User: The target is a DUF370 domain-containing protein from Bacillales: MYVDVGFSNYVEANKIVTISRPDSSPIRRMAQKAKEEGRYIDLTQGKKTRSVIVSSDQKGTIIIGSAVQTSTIISRLDRARAKYDSASIGEIKTLELIGEGSSEQ

The starting minibinder is: ETYLEIFLRLARRLSGGSRRLLTAFFGDARNLIEDESSTVEDLITFFYDVREALEDELEKAPNEREAEIIREILEILPKLKKEAVEKAEARAQ

Folding the sequences together gives this model.
Amino acid sequence: MYVDVGFSNYVEANKIVTISRPDSSPIRRMAQKAKEEGRYIDLTQGKKTRSVIVSSDQKGTIIIGSAVQTSTIISRLDRARAKYDSASIGEIKTLELIGEGSSEQ
Amino acid sequence: ETYLEIFLRLARRLSGGSRRLLTAFFGDARNLIEDESSTVEDLITFFYDVREALEDELEKAPNEREAEIIREILEILPKLKKEAVEKAEARAQ
């Protein structure tokens, strides 16, 4: 399942580790390190970065800068999972807890 | 009382995930509206997603009391959006 993180750029939902605001010092340092290591993807198309997304797979960790607000990304993720969980008993409440605490995490 | 304050007051009457999500939307809305670099397009896109999320929360509301609160938020949302867009339009001139 894929989530639009701005301008029809999609990230696989299962590979999203964190969704954070860009303003905290740890997130800024992580993003800068990723830029220096060539692991940062800027998907803002020049607009202000409003979220930082950590994506991870077997090949490693990629950091994504998005112009989309963290609350918006979480709601899009919840919607995507709800559509597919209708065929199963999947729960989206765990992601809603993360989404509400995104400014706190 | 501003429409943004009404949004938060109504969101706080919800429970569980709906309250948490809509409180997060309130914070992002406030930041986006107050940010002078925000464009009309930014606001339209953001409020479109807020409306979509509210309709999802309405569909899965656990009882009629919470559904009615979400409907009240949906009623004020266009007014909040209009106010925000007008502010951004004034900045673009």
């Amino acid at each position: 399942m894929y989530v639009d993180v701005g301008f029809s750029n999609y990230v696989e939902a299962n590979k999203i580790v964190t969704i954070s605001r860009p303003d905290s010092s740890p997130i800024r340092r992580m993003a800068q390190k990723a830029k220096e290591e060539g692991r940062y993807i800027d998907l803002t198309q020049g607009k202000k970065t409003r979220s930082v997304i950590v994506s991870s797979d077997q090949k490693g960790t990629i950091i994504i800068g998005s112009a989309v607000q963290t609350s918006t990304i979480i709601s899009r993720l919840d919607r995507a999972r709800a559509k597919y969980d209708s065929a199963s008993i999947g729960e989206i409440k765990t992601l809603e807890l993360i989404g509400e605490g995104s400014s706190e995490q | 009382e501003t429409y943004l304050e009404i949004f938060l007051r109504l969101a706080r009457r919800l429970s569980g995930g709906s309250r948490r999500l809509l409180t997060a939307f309130f914070g992002d809305a406030r930041n986006l509206i107050e940010d002078e670099s925000s464009t009309v397009e930014d606001l339209i896109t953001f409020f479109y997603d807020v409306r979509e999320a509210l309709e999802d929360e309405l569909e899965k509301a656990p009882n009629e009391r919470e559904a009615e609160i979400i409907r009240e938020i949906l009623e004020i949302l266009p007014k909040l959006k209009k106010e925000a867009v007008e502010k951004a339009e004034a900045r673009a001139q």

Where do they meet?

Expert: The site covers a target helix bearing Ser71, Thr72, Ser75, Arg76 and Arg79, plus loop residues Lys47, Lys48 and Gln69 and strand residue Arg50. The binder faces it with its second and third helices and the loop between them. Nothing here is measured in a lab: the structures are computed, and each outcome is a model's judgment of the interface. Each candidate is compared with the reference, the best design so far.

User: Is my colleague right that the binder with Arg20Phe and Phe46Ile binds more poorly than the starting design?

Expert: Yes, it is predicted to bind far more poorly. In the reference, binder Arg20 on helix 2 forms a salt bridge with target Glu100, and binder Phe46 on helix 3 rests against target Gln69. The mutations remove a charge and a flat ring, and no reliable complex emerges. Either loss could be responsible.

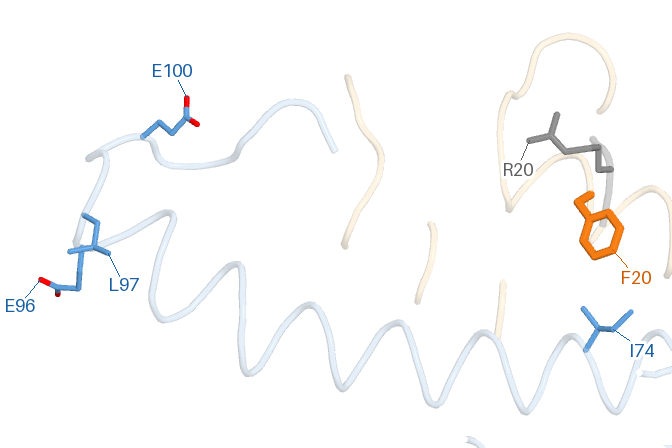
Arg20Phe near target Ile74, Glu96, Leu97 and Glu100, with the old side chain gray, the new one orange and target residues blue. In every panel, a dashed line is a polar contact in that particular model; only those that persist from model to model count as bonds in the text.

User: Say whether Ser37Asp with Thr39Asp raises binding.

Expert: It does, in the prediction, and this candidate becomes the reference. Both positions lie in the binder's loop. Asp39 forms a salt bridge with target Lys47, which threonine only grazed, while Asp37, like the serine, stays at the edge of target Lys48 and Arg50. Extra negative charge plausibly suits this basic patch, even though binder Glu52 loses its salt bridge and hydrogen bond to target Arg79.

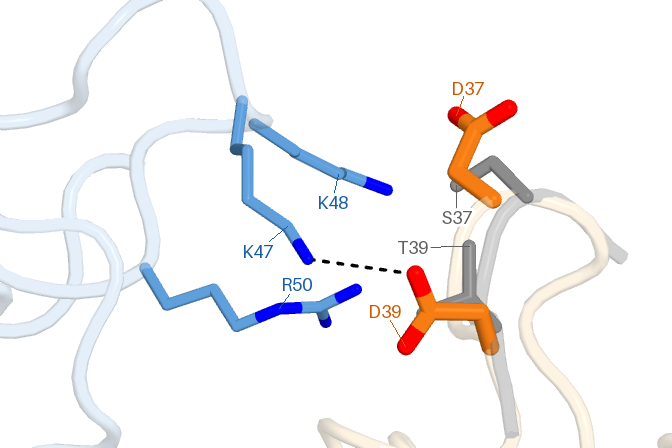
Ser37Asp and Thr39Asp with target Lys47, Lys48 and Arg50.

User: Tell me whether Asp39Thr with Ile73Leu affects binding.

Expert: It doesn't appear to; predicted binding is about level, so the reference stays. Binder Thr39 gives up the bridge to target Lys47, and position 73, on helix 4, makes no lasting target contact with either side chain. Meanwhile, binder Leu21, Phe25 and Asp28 gain contacts with target Ser75, Thr72 and Thr70, respectively. These may compensate, or the bridge may contribute little.

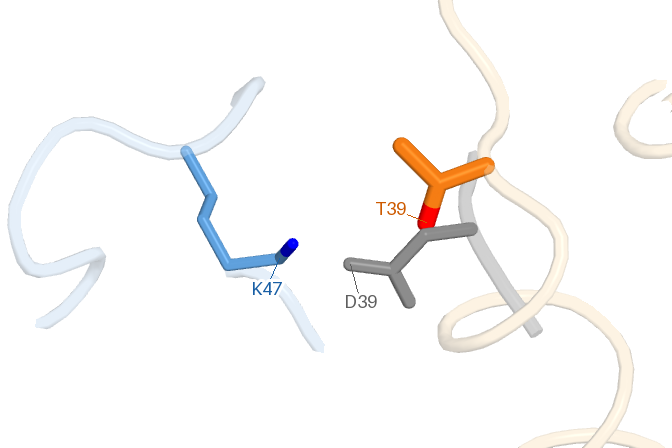
Asp39Thr beside target Lys47.

User: Hypothetically, would Asp28Trp with Asp49Asn make binding worse or better?

Expert: Much worse, by the model, which cannot place the binder with confidence. Binder Asp28, on helix 2, pairs with target Arg21, packs against Gln69 and hydrogen-bonds to both the backbone and side chain of Ser71. Binder Asp49, on helix 3, lies against target Thr72 and bridges to Arg76. Bulky tryptophan cannot reproduce that polar network and asparagine lacks the charge, so both may hurt.

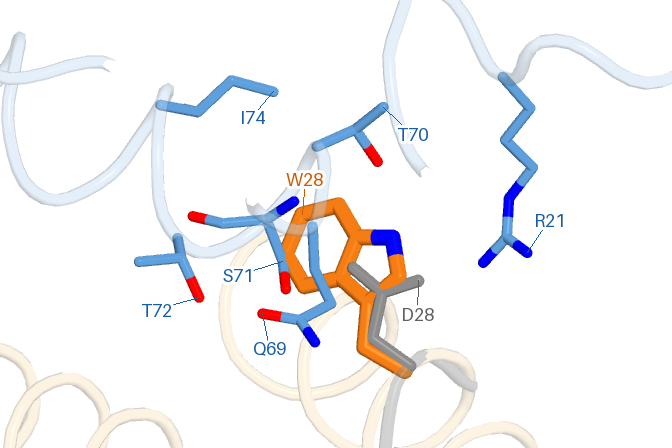
Asp28Trp overlaid on the reference pose, near target Arg21, Gln69 and Ser71.

User: If Phe25Lys and Phe46Tyr went into the binder, would the complex be more or less stable?

Expert: Far less stable, as computed. Binder Phe25, on helix 2, lies against target Ser71 and Ser75; lysine hydrogen-bonds to both, and binder Tyr46 keeps the contact with target Gln69. Those contacts don't explain the drop. A positive charge facing a basic surface, or the added hydroxyl at 46, may be the cost.

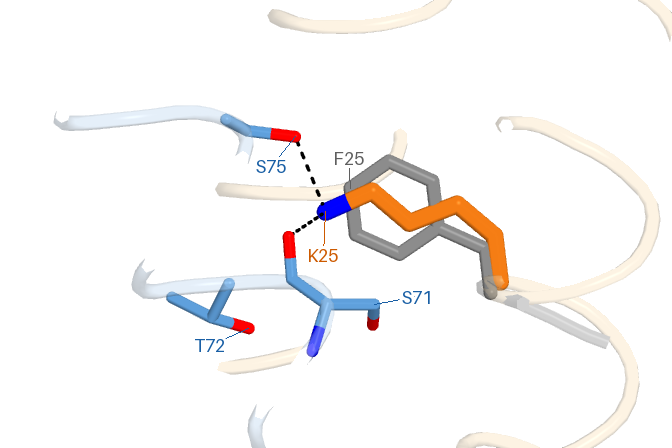
Phe25Lys with target Ser71, Thr72 and Ser75.

User: Can I order Phe46Ile with Ala53Ile without worrying about losing binding?

Expert: No, binding is expected to drop sharply, with no dependable bound arrangement. On binder helix 3, the ring against target Gln69 is gone, and Ala53, which only skirts target Ser75 and Arg79, becomes bulkier. Ile46 has now appeared in two large losses, which casts suspicion on it, though crowding at 53 is also possible.

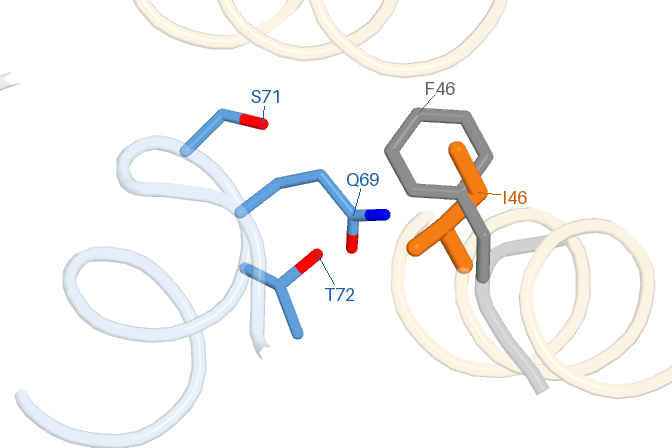
Phe46Ile overlaid on the reference pose, near target Gln69, Ser71 and Thr72.

User: My colleague thinks Asn31Glu with Asp56Gln binds more poorly than the reference. Is that true?

Expert: No, it is predicted to bind more strongly, and it becomes the reference. On binder helix 2, Asn31 hardly reached target Arg21, whereas glutamate forms a salt bridge with it, despite the like charge of target Asp23 nearby. On helix 3, Gln56 trades a salt bridge with target Arg79 for packing against it. The new bridge is a plausible source of the gain, but the mutations can't be separated.

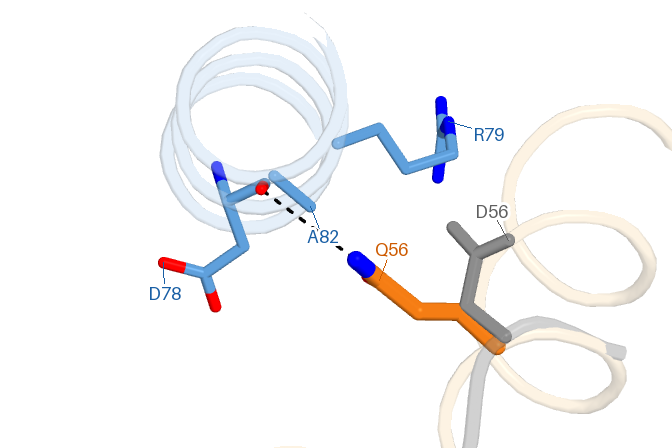
Asp56Gln with target Asp78, Arg79 and Ala82.

User: Say whether Leu21Glu with Ser38Asp raises binding.

Expert: It doesn't; it lowers predicted binding greatly and leaves the pose uncertain. Binder Leu21, on helix 2, lightly brushes target Ser71, Ile74 and Ser75, and loop residue Ser38 hydrogen-bonds to target Arg50. Glutamate may fit the leucine's setting badly, or aspartate may disturb an already acidic loop. Added negative charge evidently doesn't help everywhere.

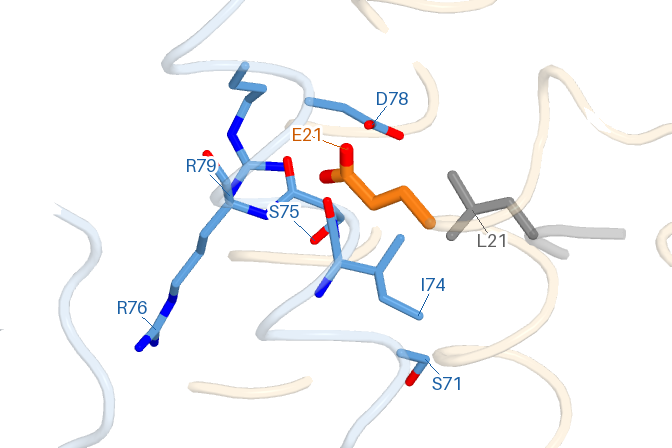
Leu21Glu overlaid on the reference pose, near target Ser71, Ile74, Ser75 and Asp78.

User: Tell me whether Ala24Val with Leu32Lys affects binding.

Expert: It seems to: modelled binding weakens severely, and no convincing complex forms. Both residues sit on binder helix 2 with only glancing contacts, Ala24 to target Ser71 and Leu32 to target Arg50 and Gln69. Valine may crowd the serine, and lysine would bring positive charge toward the arginine.

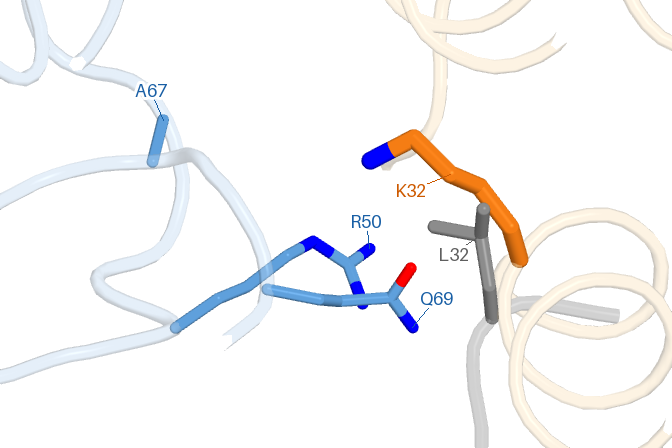
Leu32Lys with target Arg50, Ala67 and Gln69.

User: Hypothetically, would Leu21Tyr with Glu52Arg make the binder worse or better?

Expert: Worse, in the prediction. Binder Tyr21 packs against target Ser75 more fully than leucine does, and binder Phe25 picks up target Thr72. On helix 3, Arg52 still lies against target Arg79, as the glutamate did, but now sets like charges together. That repulsion may outweigh the added packing.

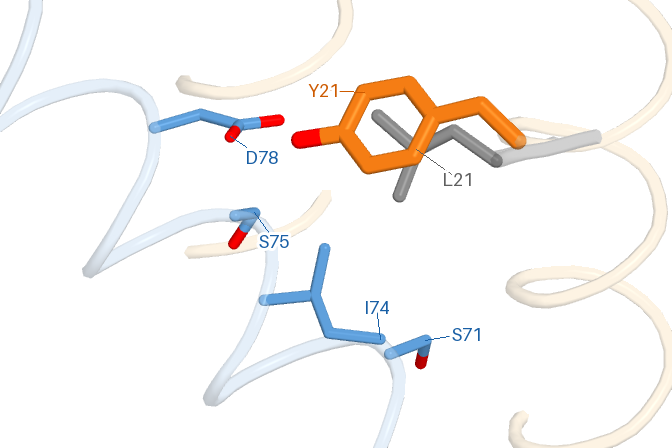
Leu21Tyr with target Ser71, Ile74, Ser75 and Asp78.

User: With Phe25Gln and Asp42Glu, would the complex be more or less stable?

Expert: More stable, as modelled, so both mutations enter the reference. On binder helix 3, Asp42 bridged to target Lys47; the longer glutamate packs along that lysine and bridges to target Arg50, which loses its hydrogen bond from binder Ser38. Binder Gln25 only grazes target Ser71 and Ser75, so the ring there seems dispensable. The extra reach at 42 may explain the gain, though it isn't tested alone.

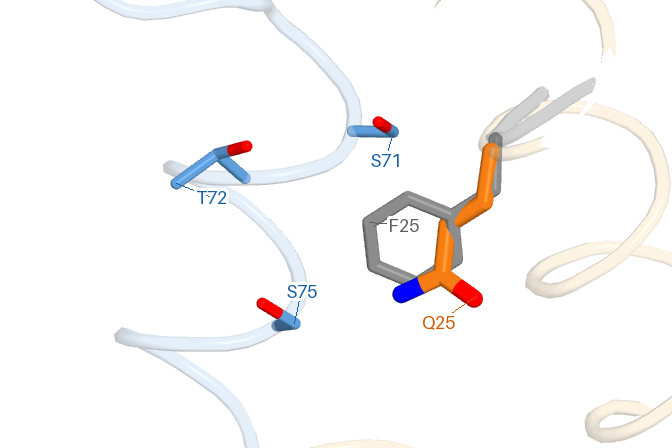
Phe25Gln with target Ser71, Thr72 and Ser75.

User: Can I order Glu42Arg with Phe46Leu and expect to keep binding?

Expert: No, the prediction is a steep loss, without a trustworthy pose. Arginine puts a positive charge where binder Glu42 engages target Lys47 and Arg50, and leucine removes the ring against target Gln69. Either could undermine this stretch of helix 3.

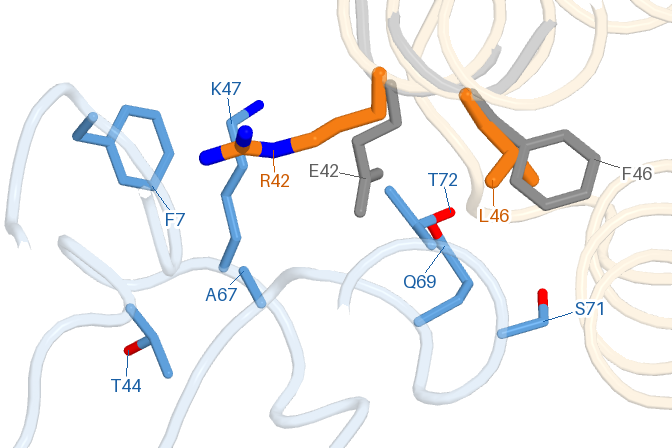
Glu42Arg and Phe46Leu overlaid on the reference pose, near target Lys47, Ala67 and Gln69.

User: Is it true, as my colleague thinks, that Leu32Asp with Asp49Tyr binds more poorly than the reference?

Expert: Yes, far more poorly by the model, which settles on no clear complex. Binder Asp49 by now bridges to both target Arg76 and Arg79 while touching Thr72, and tyrosine cannot keep those bridges. Binder Leu32, at the fringe of target Arg50 and Gln69, has now been swapped for each charge in a large loss, so its hydrophobic character may matter too.

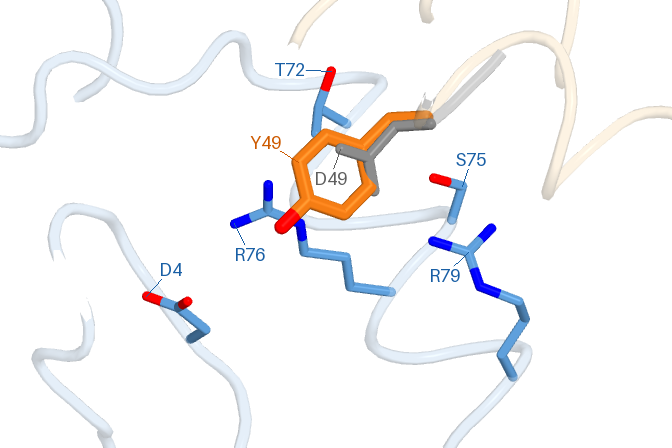
Asp49Tyr overlaid on the reference pose, near target Thr72, Arg76 and Arg79.

User: Say whether Asp39Gly with Glu42Lys raises binding.

Expert: It doesn't; computed binding falls a long way, and the binder's placement becomes unreliable. Binder Asp39 pairs with target Lys47, and binder Glu42 with target Arg50. Since giving up the bridge at 39 was tolerated earlier, the charge reversal at 42 is the likelier cause, although glycine could also loosen the loop.

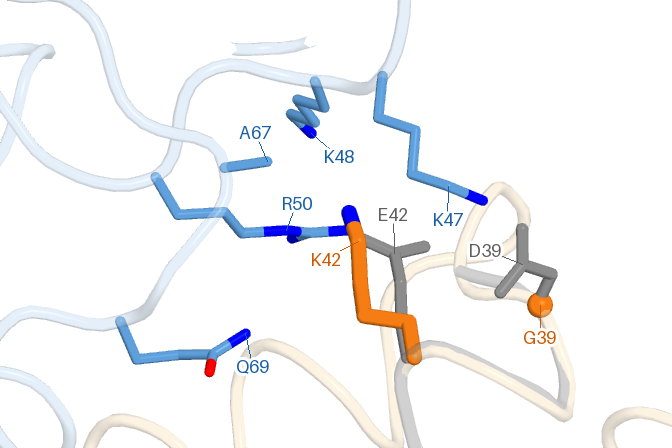
Glu42Lys and Asp39Gly overlaid on the reference pose, near target Lys47, Lys48 and Arg50.

User: Tell me whether Asp37Glu with Asp49Glu affects binding.

Expert: It seems to: predicted binding weakens. Binder Glu37 reaches target Lys48 for a salt bridge that aspartate lacked, and binder Leu32 and Ser38 gain contacts with target Arg50. But binder Glu49, while keeping target Thr72 and Arg76, loses Arg79, and binder Glu42 and Glu52 lose their packing. The shorter acid may fit better between the two arginines.

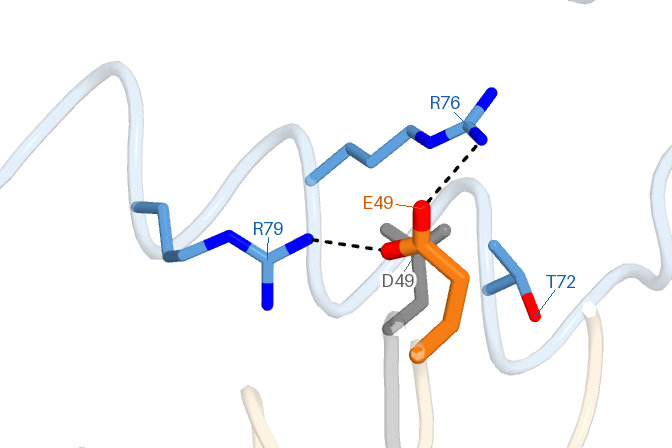
Asp49Glu with target Thr72, Arg76 and Arg79.

User: Hypothetically, would Leu21Arg with Glu42Asp make binding worse or better?

Expert: Worse, according to the model. Binder Arg21 trades leucine's light contacts around target Ser75 for a faint one with target Asp78. Binder Asp42 bridges to target Lys47 instead of Arg50, and added contacts from binder Asp28 and Leu32 don't make up the difference. This fits a preference for glutamate at 42, but the arginine may share the blame.

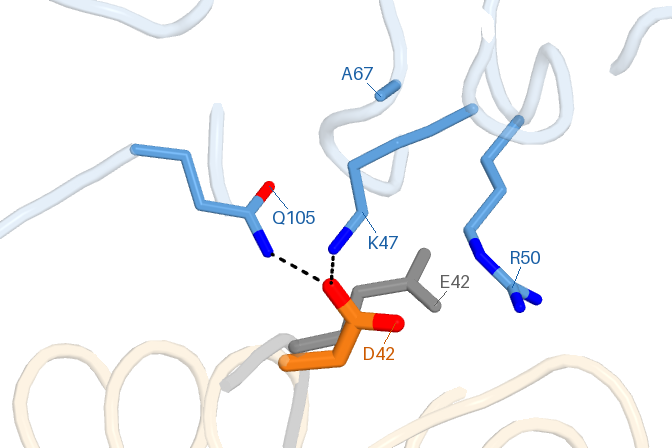
Glu42Asp with target Lys47, Arg50, Ala67 and Gln105.

User: Which design comes out best overall?

Expert: The one carrying Phe25Gln, Asn31Glu, Ser37Asp, Thr39Asp, Asp42Glu and Asp56Gln. It is predicted to bind far better than the start, with a confidently modelled interface.

Its sequence is: ETYLEIFLRLARRLSGGSRRLLTAQFGDARELIEDEDSDVEELITFFYDVREALEQELEKAPNEREAEIIREILEILPKLKKEAVEKAEARAQ

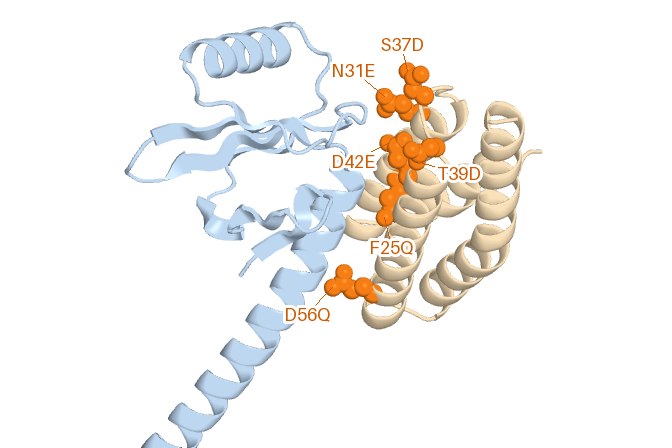
The whole final complex, with the target pale blue, the binder pale orange and side chains that differ from the start as orange spheres.

User: What does this target want from a binder?

Expert: The predictions favor well-placed acids facing its lysines and arginines. On binder helix 2, Asp28 engages target Arg21, Gln69 and Ser71, and Glu31 also pairs with Arg21. Binder Asp35, Asp39 and Glu42 cover target Lys47, Lys48 and Arg50, with glutamate apparently the better length at 42. On helix 3, the short Asp49 spans target Arg76 and Arg79, while Glu52 and Gln56 pack against Arg79.

They also favor keeping binder Phe46 against target Gln69, and leucines at binder positions 21 and 32, since every candidate replacing one of these loses ground. A neutral polar side chain is acceptable at 25. They disfavor positive charge at binder positions 25, 32, 42 and 52, and bulky replacements for Asp28 or Asp49. Because the mutations all come in pairs, each single-position preference remains an inference.